A nanobody against a MarR family regulator

The starting design is a nanobody of 119 residues, set against strands, loops and a helical edge of a MarR family DNA-binding transcriptional regulator from Alphaproteobacteria. All structures and outcomes described here are computed predictions rather than measurements.

Target sequence: MSADDSDKVKEAMHRLFWVVEEVRRQYPRMELGQLAILLSVLAEPGMWARDLTGKVKLKKSALSRNVKALSNLSYLMDEEGNRREGLDLITQIPDALDQRAYLLTPTEKGRDLAERLAALMR

Starting design: QVQLVESGGGLVQPGGSLRLSCAASGFTSRNLIIYWVRQAPGKGPEWLSHMDIYWNWKKYTDSVKGRFTISRDNAKNTLYLQMNSLKPDDTAVYYCVATIADGGSRNYWGQGTQVTVSS

Predicted complex (target, then binder):
Amino acid sequence: MSADDSDKVKEAMHRLFWVVEEVRRQYPRMELGQLAILLSVLAEPGMWARDLTGKVKLKKSALSRNVKALSNLSYLMDEEGNRREGLDLITQIPDALDQRAYLLTPTEKGRDLAERLAALMR
Amino acid sequence: QVQLVESGGGLVQPGGSLRLSCAASGFTSRNLIIYWVRQAPGKGPEWLSHMDIYWNWKKYTDSVKGRFTISRDNAKNTLYLQMNSLKPDDTAVYYCVATIADGGSRNYWGQGTQVTVSS
């Protein structure tokens, strides 16, 4: 590895560190699989959910649970019996042509986060 | 309410070009996904392209990739499908379709515009 390549690697790692810290600061319990899904949707807003299985290497059931955790409603109840909210960073949209399929797109909150993360990568 | 009106269809020779327009009203810019869909005689609807309006992210089906381009003009609330290198197999009614990600997710279809590619 040349000296120029080493400096580029160091610079990339510093930027990635700040991106990870921004996410950890706001979402301290987010798992790496959830972050991978989130970043995929932020990079390709409107992608089919089925295309994530090849990209993130998750079983369909794990993908479904993680997508729900990133969205605005949770299937889990809290200790008081109230519906637990997800992170509200992405949303599922039924595909207009195949109601068994859905698209994934960022929410307003997810788009705002993407802009902050992109600024950190500059 | 979201309303979509397509225009720009017509008869064109093979190899020709055509630009379809979709006049859209009543939508917000941040939560809208727009499709172009076509339906040939005797066939079901075929997805051609869709885009996320906010980031201008686009995806195309393989059969039109490189020949068709989806775009928009926010100043006019108009969406376009530029179709180049047209083939007889492209003959169909073309629709723009909008999906809004609001708690209930709704689909809105235009009336369609006929495109005929023939000698």

Residues are numbered sequentially along each chain, not by an antibody convention. The binder's CDR2 covers the target's loop from Glu44 to Trp48 and reaches the helix bearing Arg111. CDR1, CDR3 and the framework meet the target's stretch from Ile93 to Leu97. Each variant is built on the working design, the best so far, and compared with it. Substitutions are always in the binder.

The first variant changes histidine 50 to phenylalanine and tyrosine 54 to lysine. His50 hydrogen bonds to the backbone of target Gly46 and lies against Trp48, while Tyr54 contacts target Arg111 and bonds to Glu115. Predicted binding is greatly impaired, and no reliable pose emerges. Phenylalanine cannot make histidine's hydrogen bond, which may matter, although the two changes are not separated.

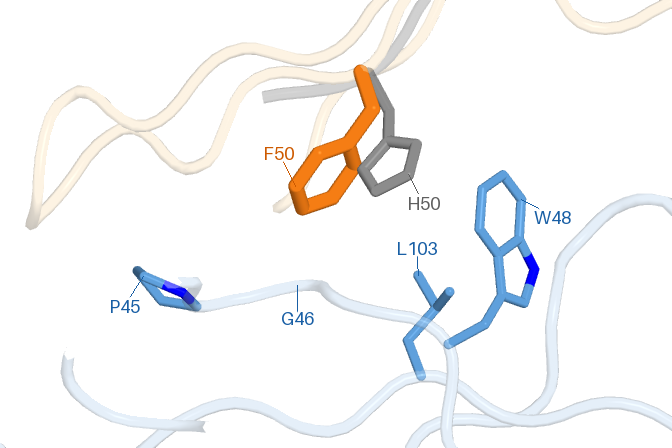
Histidine 50 to phenylalanine, overlaid on the earlier pose near target Gly46 and Trp48, with the old side chain gray, the new orange and the target blue. Each close-up shows one of several predicted models, with close polar atoms joined by dashes; the description keeps to bonds found in a majority of the models.

Next come histidine 50 to leucine and aspartate 52 to glutamine. Asp52 touches target Pro45, hydrogen bonds to Thr105 and forms a salt bridge with Arg111. This binder is expected to attach far less firmly, and its placement is uncertain. Removing the polar ring at position 50 is again a possible cause.

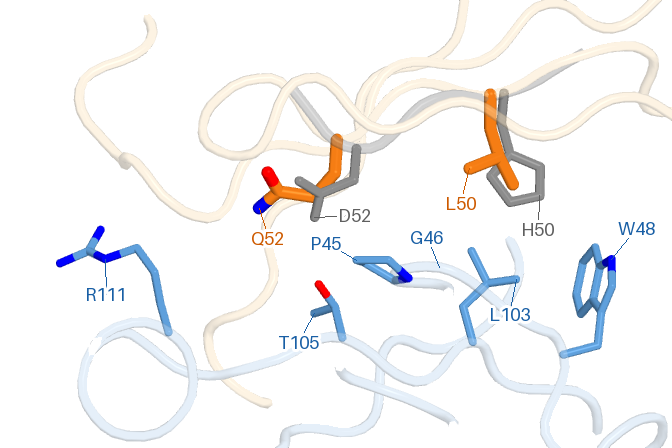
Histidine 50 to leucine and aspartate 52 to glutamine, near target Gly46, Trp48, Thr105 and Arg111.

Another variant changes arginine 30 to proline and asparagine 107 to aspartate. Arg30 forms salt bridges with target Glu108 and Asp112 but also lies near the like charge of Arg111; Asn107 rests on target Ala96. Here the pair keeps predicted binding about steady. Pro30 only grazes Arg111, and Asp107 still meets Ala96. The salt bridges seem dispensable, perhaps because repulsion offset them.

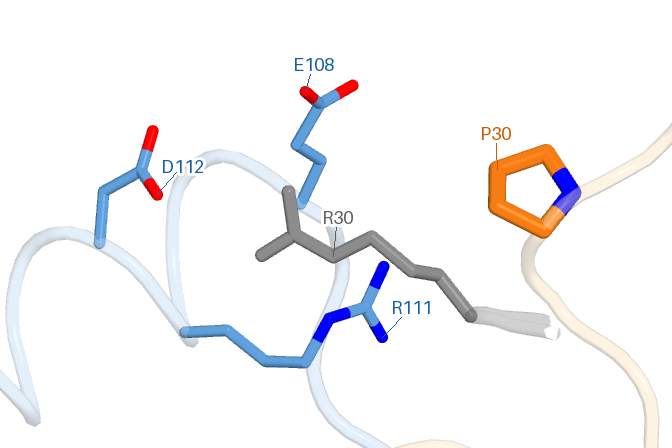
Arginine 30 to proline, near target Glu108, Arg111 and Asp112.

Tyrosine 35 to isoleucine is combined with aspartate 52 to threonine. Tyr35 hydrogen bonds to target Asp95 and the Ala96 backbone, and Asp52 engages Thr105 and Arg111. Modelled binding is essentially preserved. Ile35 makes scant contact with Ala96, while Thr52 bonds to the backbone of target Pro45. That new bond may compensate, or the original bonds may contribute little.

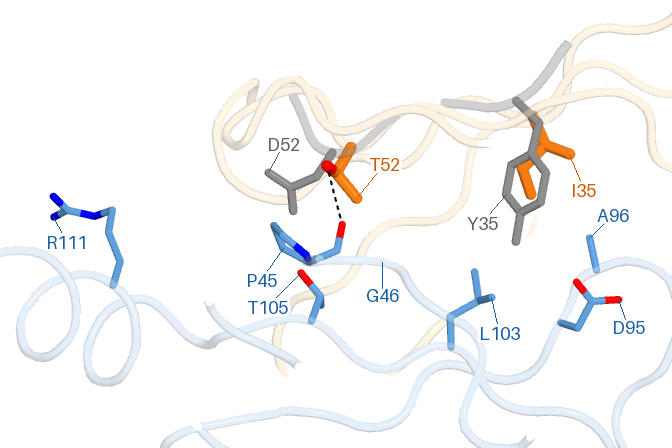
Tyrosine 35 to isoleucine and aspartate 52 to threonine, near target Pro45, Asp95, Ala96 and Arg111.

In CDR1, asparagine 31 goes to lysine and isoleucine 33 to threonine. Asn31 brushes target Glu108, and Ile33 sits against target Leu103. The binder is predicted to hold much less firmly and finds no dependable pose. A smaller, more polar residue may suit the leucine poorly, though the lysine could also be responsible.

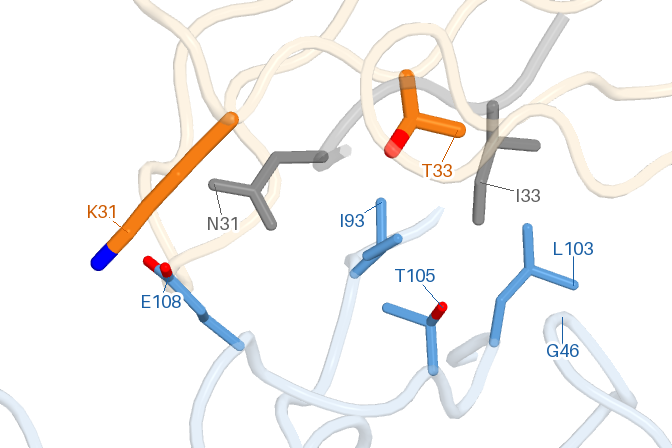
Asparagine 31 to lysine and isoleucine 33 to threonine, near target Leu103 and Glu108.

The following variant changes tryptophan 55 to tyrosine and threonine 99 to alanine. Trp55 covers target Pro45, Pro106, Arg111 and Ala114, and Thr99 touches target Ile93. These substitutions raise predicted binding, and both enter the working design. Tyr55 keeps the same partners except Ala114, and Ala99 lightly meets Ile93 and Pro94. Binder Asn31 gains contact with Thr91, while the Arg30–Asp112 and Asp52–Arg111 salt bridges disappear. Smaller side chains may let the binder seat differently.

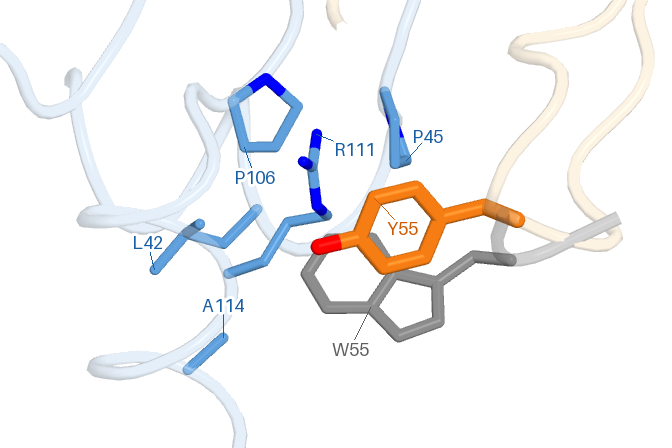
Tryptophan 55 to tyrosine, near target Pro45, Pro106, Arg111 and Ala114.

Tyrosine 35 to glutamine is paired with lysine 59 to leucine. Tyr35 bonds to target Asp95 and Ala96 and leans on Leu103, while Lys59 lies along target Trp48. Computed binding is impaired. Both new residues hardly reach those partners, and the binder's Ile33 and Trp47 lose target Leu103 and Leu97, respectively. Looser packing overall is a plausible cause, since position 35 tolerated isoleucine earlier.

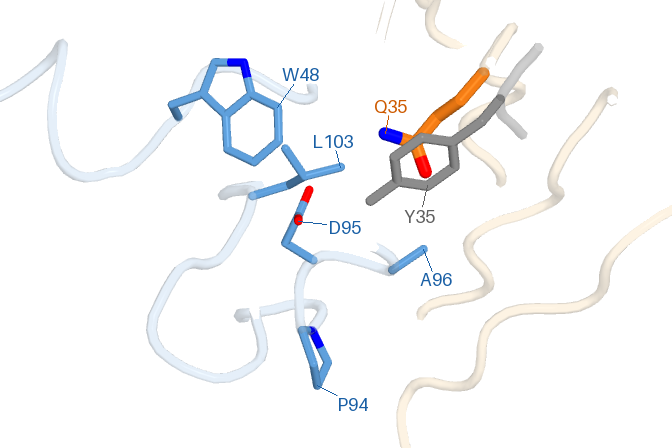
Tyrosine 35 to glutamine, near target Asp95, Ala96 and Leu103.

Next are aspartate 52 to glutamate and asparagine 107 to arginine. Asp52 now contacts target Pro45 and Thr105, and Asn107 only Ala96. Carrying both, the binder is expected to attach more firmly, so this becomes the working design. Glu52 lies against target Pro45 and Gly46. Arg107 extends over Pro94, Ala96 and Gln99 and bonds to the Asp95 backbone, while binder Tyr35 moves its hydrogen bonding to the Pro94 backbone. The longer side chains probably fit these loops better.

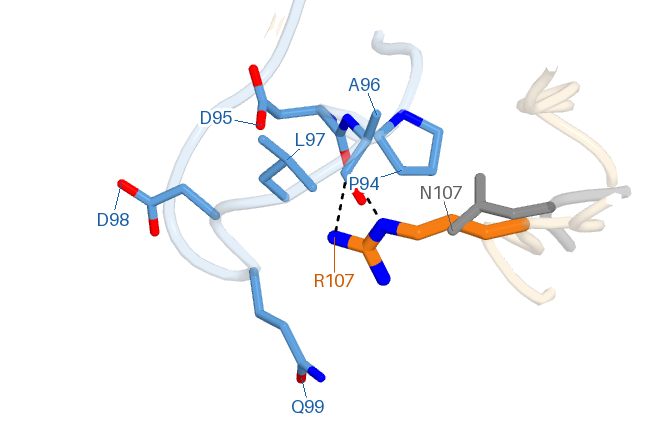
Asparagine 107 to arginine, beside the target segment from Pro94 to Gln99.

Isoleucine 33 to proline is tried with alanine 101 to valine. Ile33 contacts target Ile93 and Leu103, and Ala101 meets target Thr91. Here the changes sharply lower predicted binding and leave the pose unresolved. Proline may distort the backbone and give up hydrophobic contact, or valine may crowd Thr91.

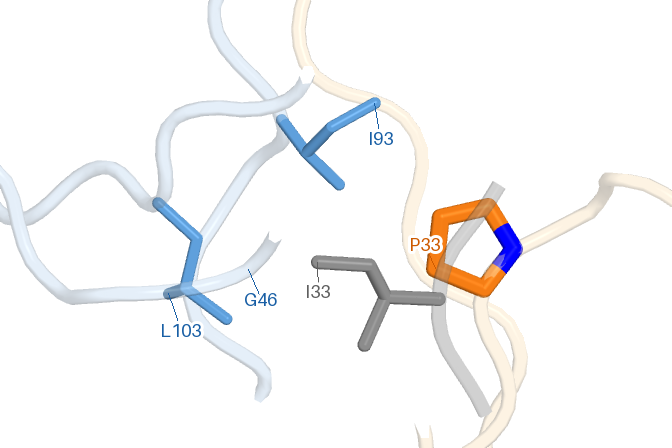
Isoleucine 33 to proline, overlaid on the earlier pose near target Ile93 and Leu103.

Another variant changes histidine 50 to tyrosine and alanine 99 to phenylalanine. His50 bonds to target Gly46 and touches Trp48 and Leu103; Ala99 sits against target Pro94. Modelled binding is severely impaired, with no trustworthy pose. Either larger ring could overfill its space.

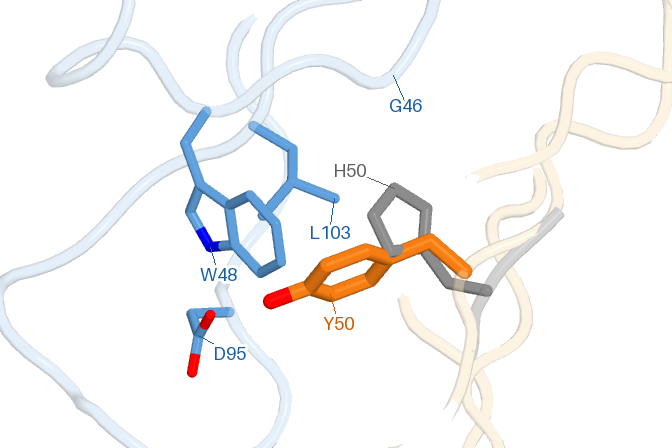
Histidine 50 to tyrosine, overlaid on the earlier pose near target Gly46, Trp48 and Leu103.

Tyrosine 54 to lysine returns, now with tyrosine 55 to phenylalanine. Both tyrosines contact target Arg111, and Tyr55 also covers Pro45. The binder is predicted to attach with roughly equal firmness. Lys54 lies against Arg111 despite their like charges, and Phe55 meets Pro45, Pro106 and Arg111. The hydroxyl at 55 thus seems unnecessary. Tolerance of lysine also points to His50 in the first variant, although the surrounding design has since changed.

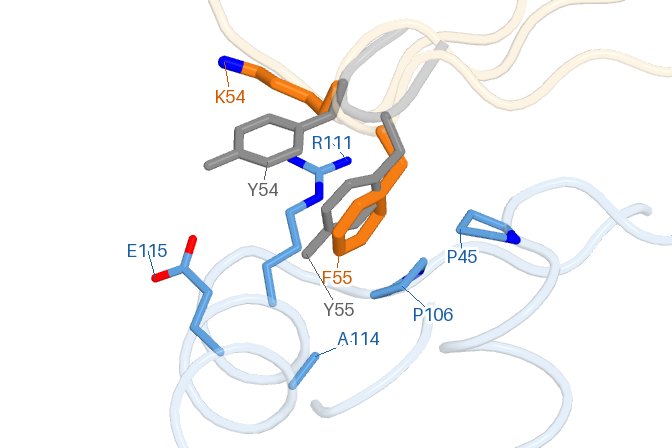
Tyrosine 54 to lysine and tyrosine 55 to phenylalanine, near target Pro45, Pro106 and Arg111.

In CDR3, alanine 99 goes to lysine and isoleucine 100 to tyrosine. Ala99 rests on target Pro94, and Ile100 skims Ile93 and Pro94. The pair greatly lowers computed binding, and no credible pose results. As with phenylalanine at 99, there may be too little room here for added bulk.

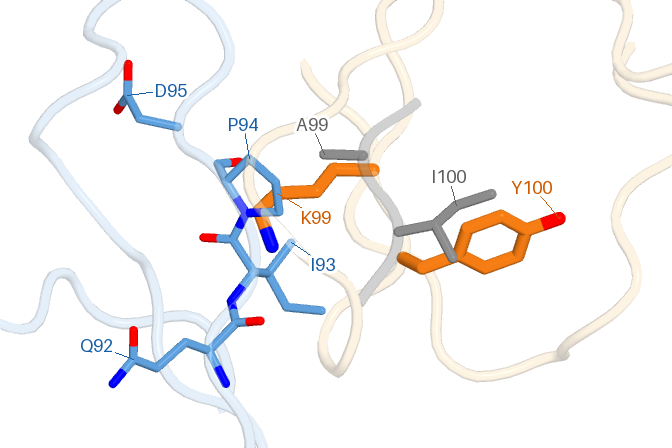
Alanine 99 to lysine and isoleucine 100 to tyrosine, overlaid on the earlier pose near target Ile93 and Pro94.

Arginine 30 to threonine accompanies isoleucine 100 to serine. By now Arg30 has no consistent target contact, and Ile100 remains marginal. Predicted binding is improved, and both substitutions join the working design. Thr30 hydrogen bonds to target Arg111, while binder Asn31 trades its bond to Arg111 for bonds to Thr105 and the Pro106 backbone. Ser100 still only skims Ile93 and Pro94. The rearranged CDR1 bonds may explain the gain, though neither change is tested alone.

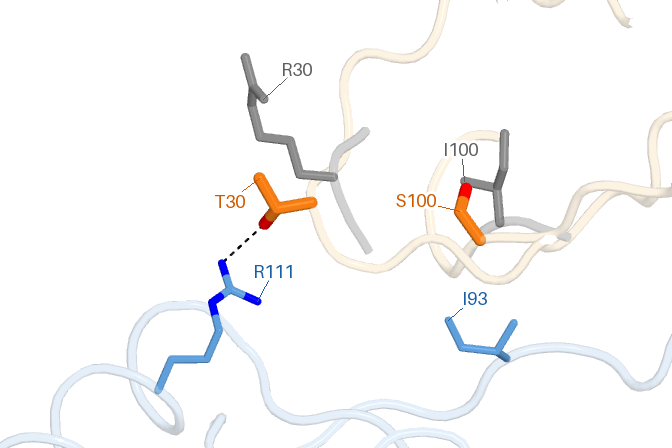
Arginine 30 to threonine and isoleucine 100 to serine, near target Arg111 and Ile93.

The next variant changes tyrosine 54 to leucine and arginine 107 to lysine. Tyr54 leans on target Arg111, and Arg107 spans Pro94, Ala96 and Gln99. This binder is expected to attach less firmly. Leu54 finds no lasting partner, and Lys107 keeps the backbone bonds to target Asp95 and Ala96 but misses Gln99. The Thr30–Arg111 and Asn31–Thr105 bonds also vanish, so shorter reach may loosen both ends of the interface.

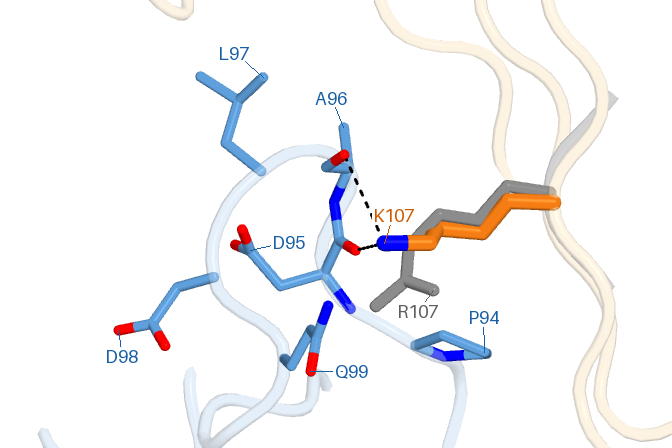
Arginine 107 to lysine, near target Pro94, Asp95, Ala96 and Gln99.

Threonine 30 to aspartate is combined with tyrosine 54 to glutamate. Both original residues contact target Arg111, Thr30 through a hydrogen bond. Here the substitutions lower predicted binding. Glu54 touches Arg111 without forming a salt bridge, and Asp30 sits near target Glu108. Binder Glu52 gains a bond to Thr105 as Asn31 loses one. Repulsion from Glu108 and the lost bond to Arg111 are likely costs.

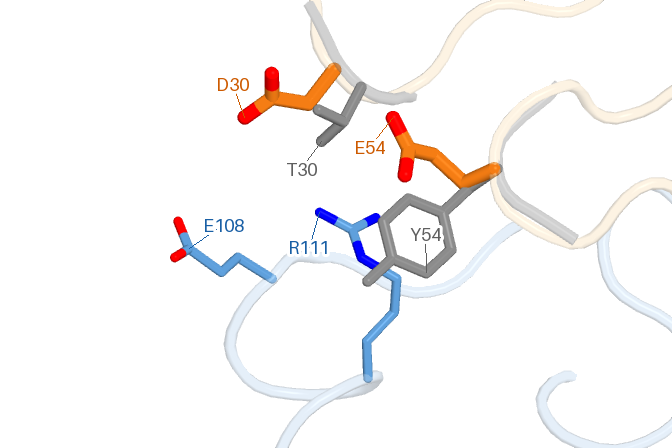
Threonine 30 to aspartate and tyrosine 54 to glutamate, near target Glu108 and Arg111.

Tyrosine 55 to glycine is paired with alanine 101 to serine. Tyr55 covers target Pro45 and Arg111, and Ala101 meets Thr91. Modelled binding is impaired. Gly55 makes no stable contact, whereas Ser101 keeps Thr91. The Thr30–Arg111 and Asn31–Thr105 bonds are lost, and new salt bridges from binder Glu52 and Lys59 to target Arg111 and Glu44 do not make up the difference. The missing aromatic ring is the likelier cause.

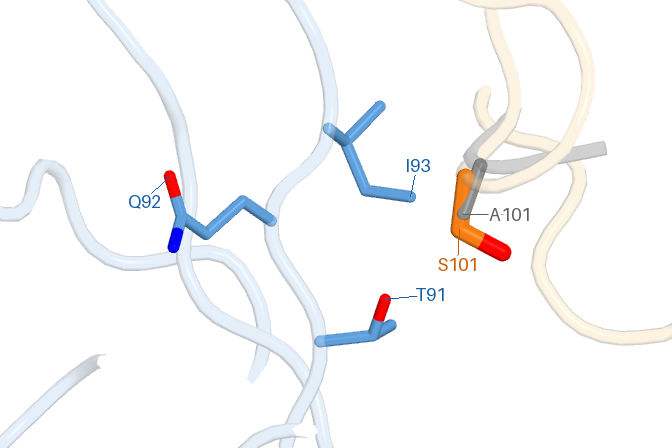
Alanine 101 to serine, near target Thr91, Gln92 and Ile93.

The best design overall carries Thr30, Glu52, Tyr55, Ala99, Ser100 and Arg107. It is predicted to bind far better than the starting design, with a confidently modelled interface.

Final design: QVQLVESGGGLVQPGGSLRLSCAASGFTSTNLIIYWVRQAPGKGPEWLSHMEIYYNWKKYTDSVKGRFTISRDNAKNTLYLQMNSLKPDDTAVYYCVAASADGGSRRYWGQGTQVTVSS

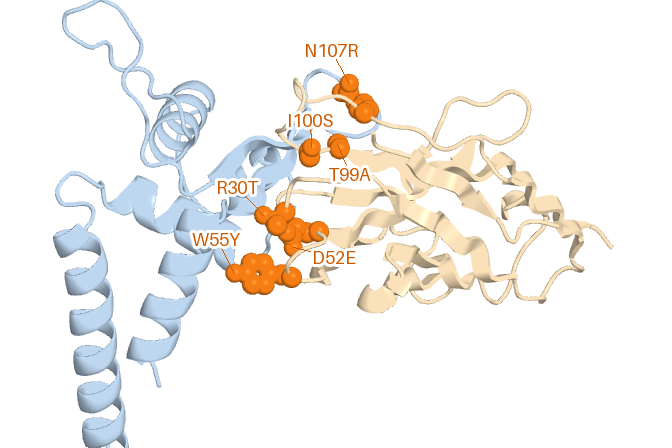
The final complex, with the target pale blue, the binder pale orange and side chains that differ from the start as orange spheres.

Because substitutions came in pairs, preferences at single positions remain inferences. Around target Pro45, Gly46 and Trp48, the predictions favor histidine at binder position 50, an aromatic ring at 55 and glutamate at 52, where aspartate and threonine also serve. Near target Arg111 and Thr105, they favor threonine at 30, asparagine at 31 and tyrosine or lysine at 54. Along target Thr91 to Gln99, they favor hydrophobic Ile33, small residues at 99 to 101 and a long arginine at 107 that bonds to the loop's backbone, with binder Tyr35 alongside and Val37 and Trp109 covering target Leu97.

The predictions argue against replacing His50 or Ile33, adding bulk at 99 to 101, stripping the ring from 55 or placing an acid at 30 beside target Glu108. Throughout, they favor close packing and well-placed hydrogen bonds over additional salt bridges.